# Minibinder variants against Gloeobacter violaceus Gsr3887

Target, the Gsr3887 protein (possibly a single domain of it): MTVNVAPIAEEDQSPQPVWVGPFAAARHLGYACARSMERLRPRMPEGICWVKLNSRTVRYNLDALELWAECQGSPDVWAAAVEELRAQRAARVGVL

Starting minibinder, 84 residues: DDDRERVVFRRLLSEFQEFKRFVLSARDNRSEAERLKQRMMKQIIRIARRFRSRSSSRRIRILARVIIRLMERMMRRMLRRRRS

Predicted complex (target, then binder):
């Protein structure tokens, strides 16, 4: 058995993502209403900022939402951050 | 500490945005404009590298890496344009 202790991948040692429902996500971004998240989802990458657990249930990644908020006014920075997050996720799961 | 780090990081983002504006405005003064661009780039990259390696915030580390990557892309574009 190989010990991959160091291991837990270099970026995956961060605290686990905190996945929240639409109300908490809206509050975190400073919106008054959870329906705002419905309008925002198409502008955010699925799998990175949000996931559907089933047809009725959506969860949002608070860390990714904070990144999105930090990149306000800098769409090129946000686009590059999304590329980085996708690459990190692909490397972690070994996607072919 | 977290607050201080966030303030310094926001200044880094602001300086990066100013640098982008400077690079995008066309300049014909080759020597002095290039020296200024190199100083600004070096400073921004140096600060971003420190955040990339030392920040406890994953968010800040990711953004720092992104800033470095975008700076490198801009540098390559500027060098192609120079043609010597």
């Amino acid at each position: 058995m190989t010990v991959n202790v160091a291991p837990i991948a270099e970026e995956d040692q961060s605290p686990q993502p905190v996945w929240v429902g639409p109300f908490a996500a809206a509050r975190h971004l400073g919106y008054a209403c959870a329906r705002s998240m419905e309008r925002l989802r198409p502008r955010m990458p699925e799998g990175i900022c949000w996931v559907k657990l089933n047809s009725r249930t959506v969860r949002y990644n608070l860390d990714a939402l904070e990144l999105w908020a930090e990149c306000q006014g800098s769409p090129d920075v946000w686009a590059a951050a999304v590329e980085e997050l996708r690459a990190q996720r692909a490397a972690r799961v070994g996607v072919l | 500490d977290d607050d201080r780090e966030r303030v310094v990081f926001r200044r880094l983002l602001s300086e990066f945005q100013e640098f982008k504006r400077f690079v995008l405005s066309a300049r014909d003064n080759r020597s002095e404009a290039e020296r200024l661009k190199q100083r600004m780039m070096k400073q921004i990259i140096r600060i971003a590298r420190r955040f990339r390696s030392r920040s406890s915030s994953r968010r800040i580390r990711i953004l720092a890496r992104v800033i470095i990557r975008l700076m490198e892309r801009m540098m390559r574009r500027m060098l192609r344009r120079r043609r010597s």

The site is mostly helical, spanning target residues Leu62 to Gln88 together with Ile48 and the stretch from Glu11 to Pro15. It mixes acidic side chains with hydrophobic ones. All structures and binding effects described here come from computer prediction, not from experiment.

Each variant mutates the parent sequence, meaning the best binder so far. The first parent is the starting minibinder, which has no reliably predicted position on the target.

## 1. R10G, R58M, R59L and L70I

Put simply, R10G, R58M, R59L and L70I are predicted to make this binder stick less tightly. Three arginines go, giving a flexible glycine in helix 1 and hydrophobic side chains in helix 3. Neither variant nor parent docks convincingly, so contacts cannot explain the decline.

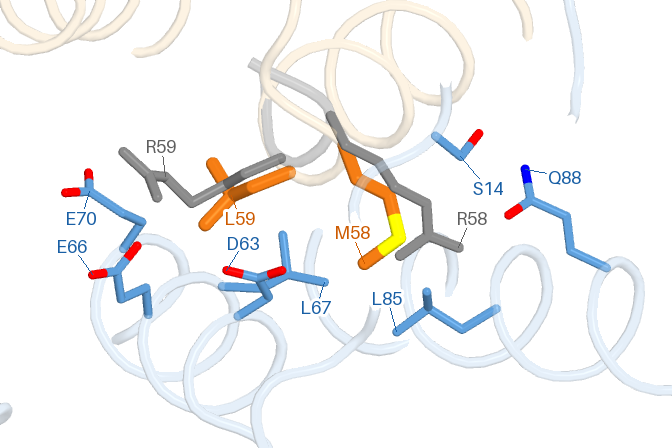
R59L and R58M near target Asp63, Glu66 and Leu67, with old side chains gray, new ones orange and target residues blue. In every panel, a dashed line is a polar contact in that particular model; only those that persist from model to model count as bonds in the text.

## 2. R58E and I62A

Against the target, R58E with I62A makes for a worse predicted binder. The pair reverses a charge and trims a hydrophobic side chain in helix 3. The placement remains uncertain, leaving no contacts to interpret.

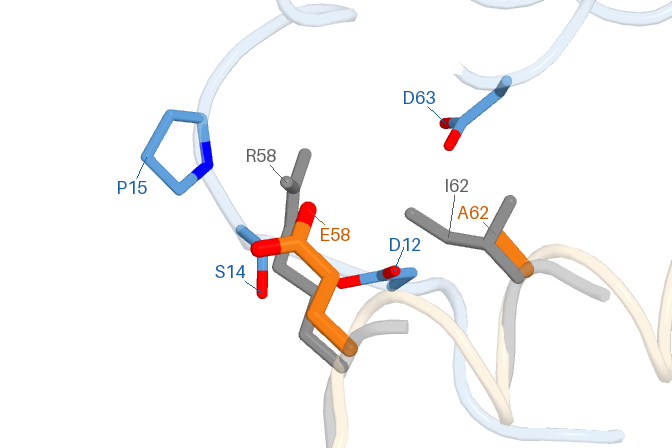
R58E and I62A near target Asp12, Ser14 and Asp63, with the parent overlaid on the variant's pose.

## 3. R59A, I62V, L63N and R65Y

When R59A, I62V, L63N and R65Y are modeled, the complex is destabilized. These helix 3 mutations remove positive charge and shrink or replace aliphatic side chains. Again no dependable pose emerges, and the starting sequence stays the parent.

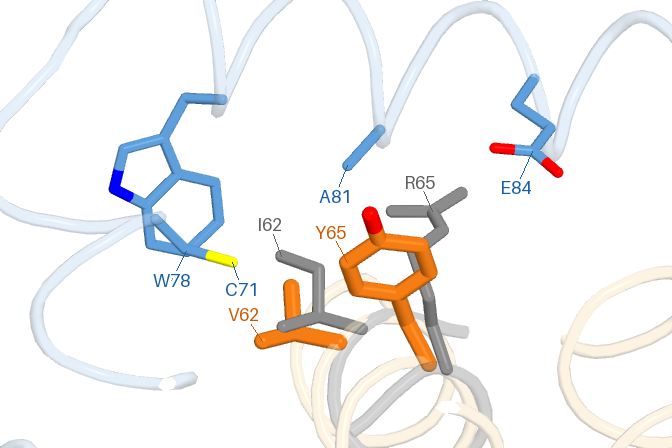
R65Y and I62V near target Trp78, Ala81 and Glu84, with the parent overlaid on the variant's pose.

## 4. L63F and V66F

Per the model, binding after L63F and V66F moves downward. Two aromatic rings add hydrophobic bulk to helix 3, but the binder still finds no clear position, and the cause is unresolved.

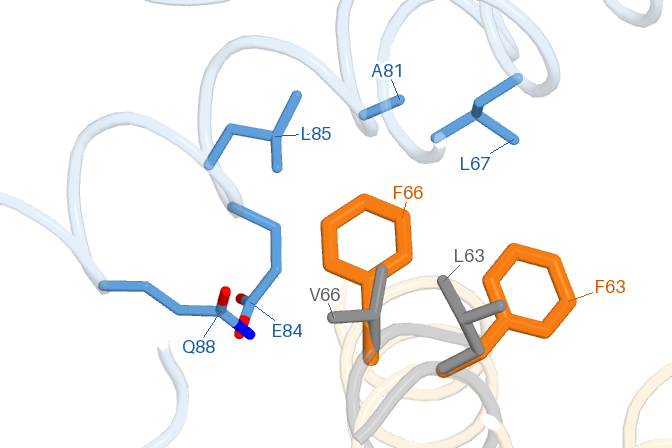
V66F and L63F near target Leu67, Ala81 and Leu85, with the parent overlaid on the variant's pose.

## 5. R58N and R59S

With R58N and R59S, predicted affinity improves greatly over the parent. The binder now docks in a defined way. In helix 3, Asn58 hydrogen-bonds to target Asp63 and Gln88, while Ser59 hydrogen-bonds to target Glu66 and rests against Leu67 beside it.

Short polar side chains may fit here more easily than long arginines. Removing the arginines is no guarantee, however, since variant 1 also replaces both. The two mutations are carried forward.

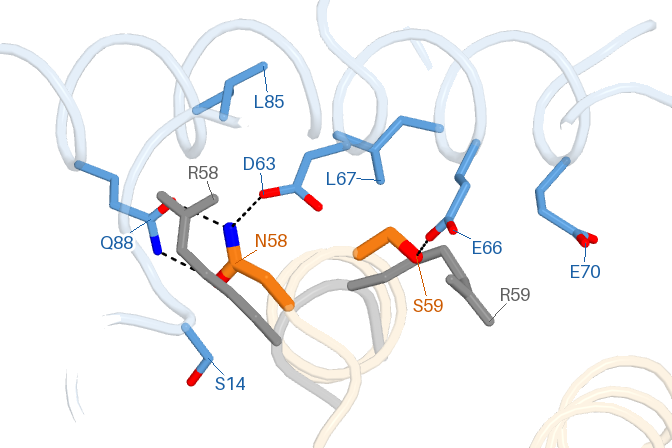
R59S and R58N with target Asp63, Glu66, Leu67 and Gln88.

## 6. D2R, V7R, S55R and R77E

D2R, V7R, S55R and R77E together make the binder stick more tightly in the prediction. Where Asp2 had no lasting contact, Arg2 forms a salt bridge with target Glu66 and a hydrogen bond to target His28. The other mutated positions have no consistent partners before or after.

In helix 1, Phe9 gains packing against target Leu67 and Glu70, and Leu13 against target Val77. Binder Arg6 loses its bridge to target Glu66, and binder Leu63 loses packing. A positive charge beside the acidic surface is a plausible benefit, though D2R is not tested alone. This variant becomes the parent.

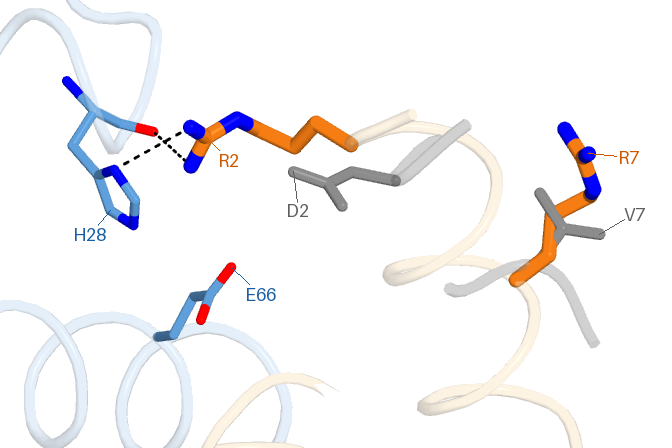
D2R and V7R with target His28 and Glu66, with the parent overlaid on the variant's pose.

## 7. R2A and N58P

R2A with N58P makes for a much worse binder in the model. Ala2 gives up the arginine's links to target His28 and Glu66. Pro58 still touches target Asp63 but lacks the asparagine's hydrogen bonds to that residue and to target Gln88. Either polar loss could account for the drop, and the parent is kept.

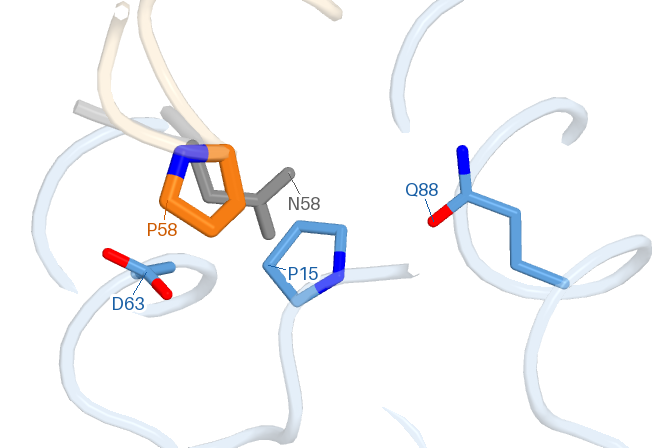
N58P with target Pro15, Asp63 and Gln88.

## 8. Q17M and V66P

Modeling Q17M and V66P strongly destabilizes the complex. In the parent, Gln17 in helix 1 hydrogen-bonds to target Ser74, and Val66 in helix 3 lies against target Val77, Ala80 and Ala81. The variant no longer docks reliably. Methionine lacks the glutamine's amide, and proline tends to break a helix, so both may contribute.

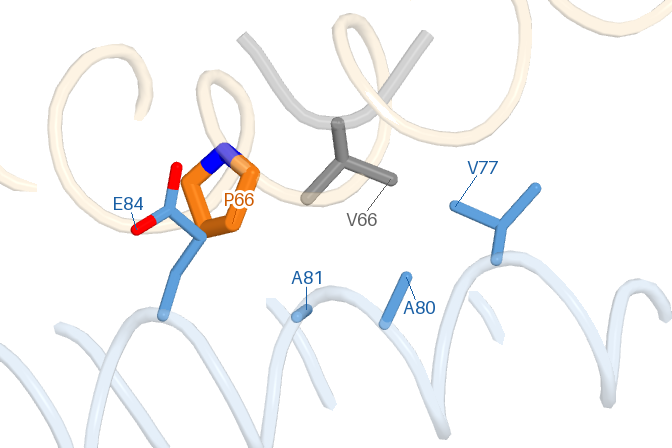
V66P near target Val77, Ala80 and Ala81, with the variant overlaid on the parent's pose.

## 9. R10M and F51R

After R10M and F51R, computed binding moves neither clearly up nor down. Met10 loses the arginine's salt bridge to target Glu70, while position 51 in helix 2 has no regular contact either way. The binder shifts, dropping its hydrogen bonds to target Ser74 and Gln88 but gaining packing on target Val3, Val5 and Ile8. These changes may offset one another, and neither mutation is kept.

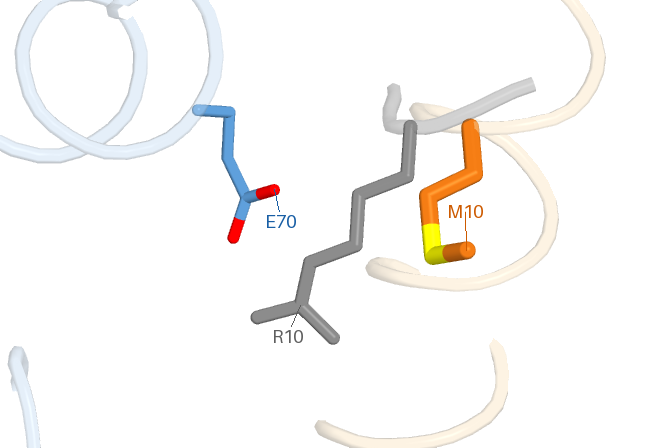
R10M with target Glu70.

## 10. L13Y and F16V

With L13Y and F16V, predicted affinity falls far below the parent's. In helix 1, Leu13 sits against target Cys71 and Val77, and Phe16 also covers that valine. Tyr13 keeps the valine contact and hydrogen-bonds to the backbone of target Glu70, but leaves the cysteine. Val16 makes no stable contact, and binder Phe9 loses packing too. The new hydrogen bond apparently cannot make up for the disturbed hydrophobic fit.

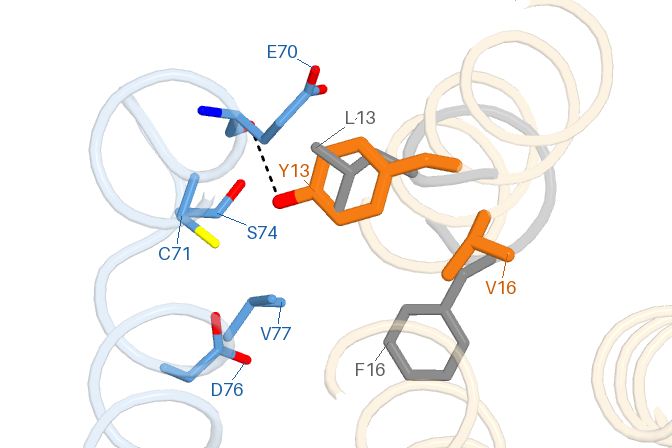
L13Y and F16V with target Glu70, Cys71 and Val77.

## 11. S59F and L70E

Put simply, S59F and L70E are expected to make this binder stick more tightly. Ser59's hydrogen bond to target Glu66 gives way to a phenyl ring nestled among target Ile48, Leu67, Trp78, Ala81, Val82 and Leu85. The pose shifts, so that binder Arg2 and Arg6 form salt bridges with target Asp63, while Asn58 loses its hydrogen bond there.

At binder position 70, leucine's packing on target Val77 and Ala80 is replaced by a negative charge close to target Asp76, which should be unfavorable. Filling the hydrophobic pocket is therefore the likelier source of the gain, although the mutations are not separated. Both enter the parent sequence.

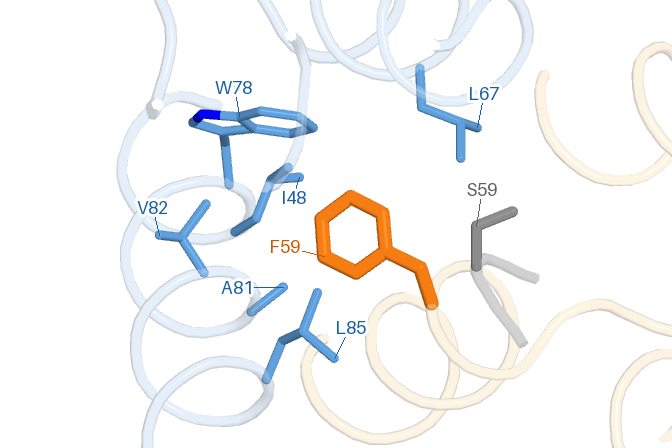
S59F with target Ile48, Leu67, Trp78 and Leu85, with the parent overlaid on the variant's pose.

## 12. D1S and N58P

D1S with N58P leaves the predicted binder essentially unchanged. Position 1, at the terminus, has no persistent partner as either residue. Pro58 gives up the hydrogen bond to target Gln88 and only grazes target Ser14.

The contrast with variant 7 suggests that the earlier drop came from R2A, or that Asn58 mattered more while it also bonded to target Asp63. The parent stays as it is.

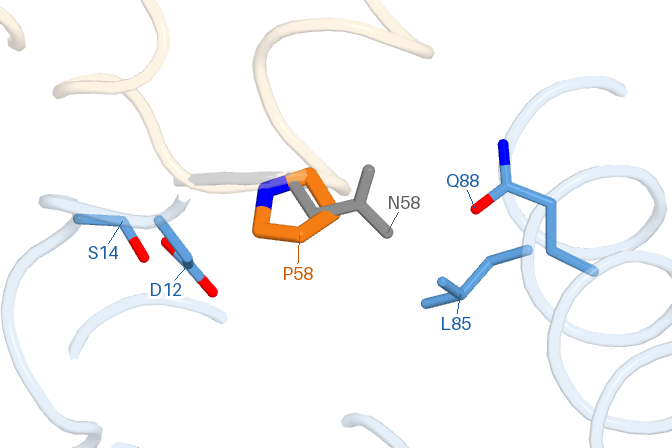
N58P with target Ser14, Leu85 and Gln88.

## 13. Q17M and K20M

When Q17M and K20M are modeled, the complex is sharply destabilized. The parent's Gln17 hydrogen-bonds to target Ser74, and its Lys20 forms a salt bridge with target Asp76. Methionine can replace neither interaction, and the binder's placement becomes uncertain. Q17M is shared with variant 8, which points to a role for the glutamine without isolating it.

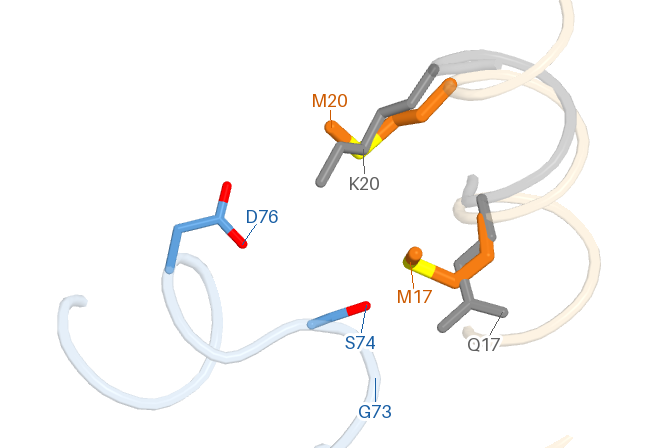
Q17M and K20M near target Gly73, Ser74 and Asp76, with the variant overlaid on the parent's pose.

## 14. F51R and I62L

Per the model, binding after F51R and I62L moves steeply downward. Position 51 again has no regular target contact. Ile62 lies against target Ala81, Glu84 and Leu85, whereas Leu62 loses the alanine. The binder shifts, breaking the links from Arg6 to target Asp63 and from Asn58 to target Gln88.

Since F51R also appears in the roughly neutral variant 9, the different branching of leucine is the stronger suspect. That comparison involves another parent, so it is tentative.

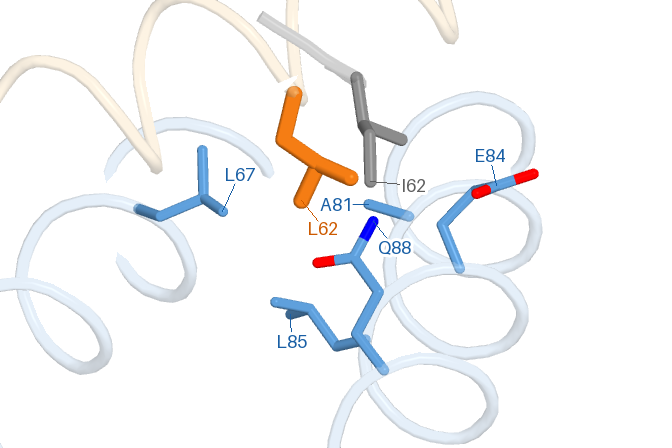
I62L with target Ala81, Glu84 and Leu85.

## 15. F59L and V66F

With F59L and V66F, computed affinity is greatly diminished. The defined pose is lost. Leucine offers less surface than Phe59 to the pocket around target Trp78, while phenylalanine may be too bulky for Val66's place against target Val77, Ala80 and Ala81. Either change could be responsible.

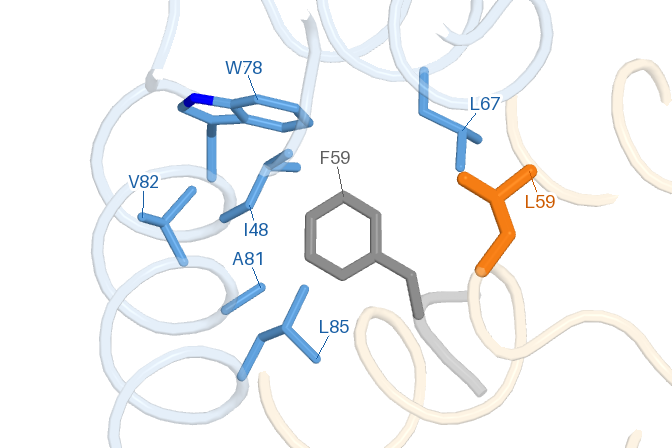
F59L near target Ile48, Leu67, Trp78 and Leu85, with the variant overlaid on the parent's pose.

## 16. F9M and F59W

F9M and F59W make the binder stick less tightly in the model. Met9 loses the ring's packing on target Leu67 and Cys71. Trp59 lies outside the pocket that Phe59 fills, along target Asp63, Glu66, Leu67 and Glu70, with a backbone hydrogen bond to the aspartate. The binder moves, and Arg2 and Arg6 lose their bridges to target Asp63. Tryptophan may be too large for the pocket, though F9M could also drive the change.

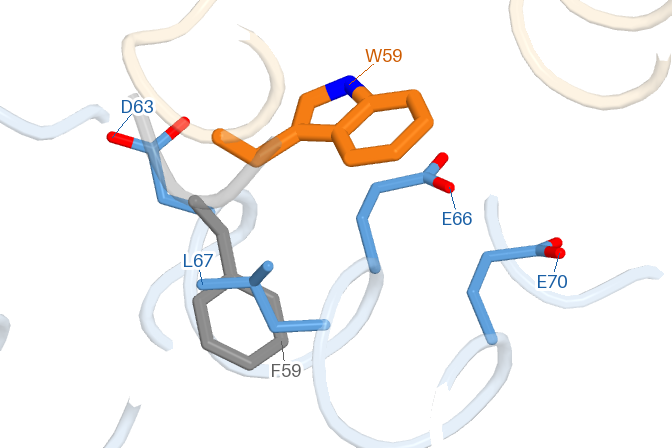
F59W with target Asp63, Glu66, Leu67 and Glu70, with the parent overlaid on the variant's pose.

## Final design and what the target favors

Variant 11 is the best overall, with a confidently modeled interface and far better predicted binding than the start. It carries D2R, V7R, S55R, R58N, R59F, L70E and R77E.

Final sequence: DRDRERRVFRRLLSEFQEFKRFVLSARDNRSEAERLKQRMMKQIIRIARRFRSRRSSNFIRILARVIIREMERMMREMLRRRRS

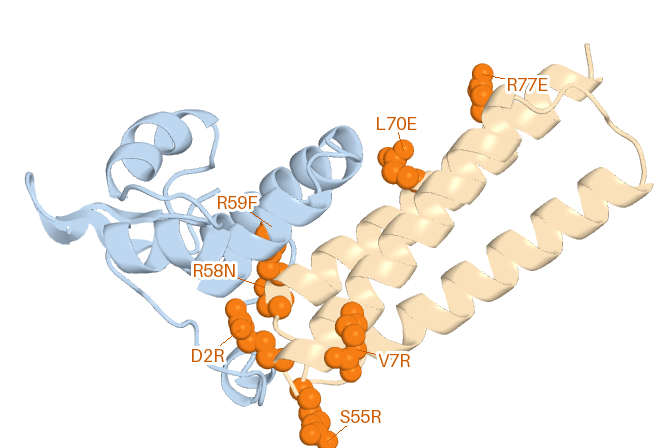
The final complex, with the target pale blue, the binder pale orange and side chains that differ from the start as orange spheres.

The predictions favor a hydrophobic center supplied by binder helices 1 and 3. Phe59 fills the pocket lined by target Ile48, Leu67, Trp78 and Leu85. Aliphatic Ile62, Leu63 and Val66 gather around target Ala81, while Phe9, Leu13 and Phe16 cover target Leu67, Cys71 and Val77.

Around this center, the models favor positive and polar side chains. Binder Arg2 and Arg6 meet target Asp63, Arg10 meets target Glu70, Lys20 meets target Asp76, and Arg65 and Arg69 meet target Glu84. Gln17 supplies a hydrogen bond to target Ser74. Positions 10 and 58 appear to allow some substitution, while binder Glu70 remains a possible liability beside target Asp76.

The changes to avoid, each seen only alongside other mutations, are methionine at binder positions 17 and 20, proline or phenylalanine at 66, and changes of size or shape at the packed positions 9, 13, 16 and 62. At position 59, the predictions favor phenylalanine over both the smaller leucine and the larger tryptophan.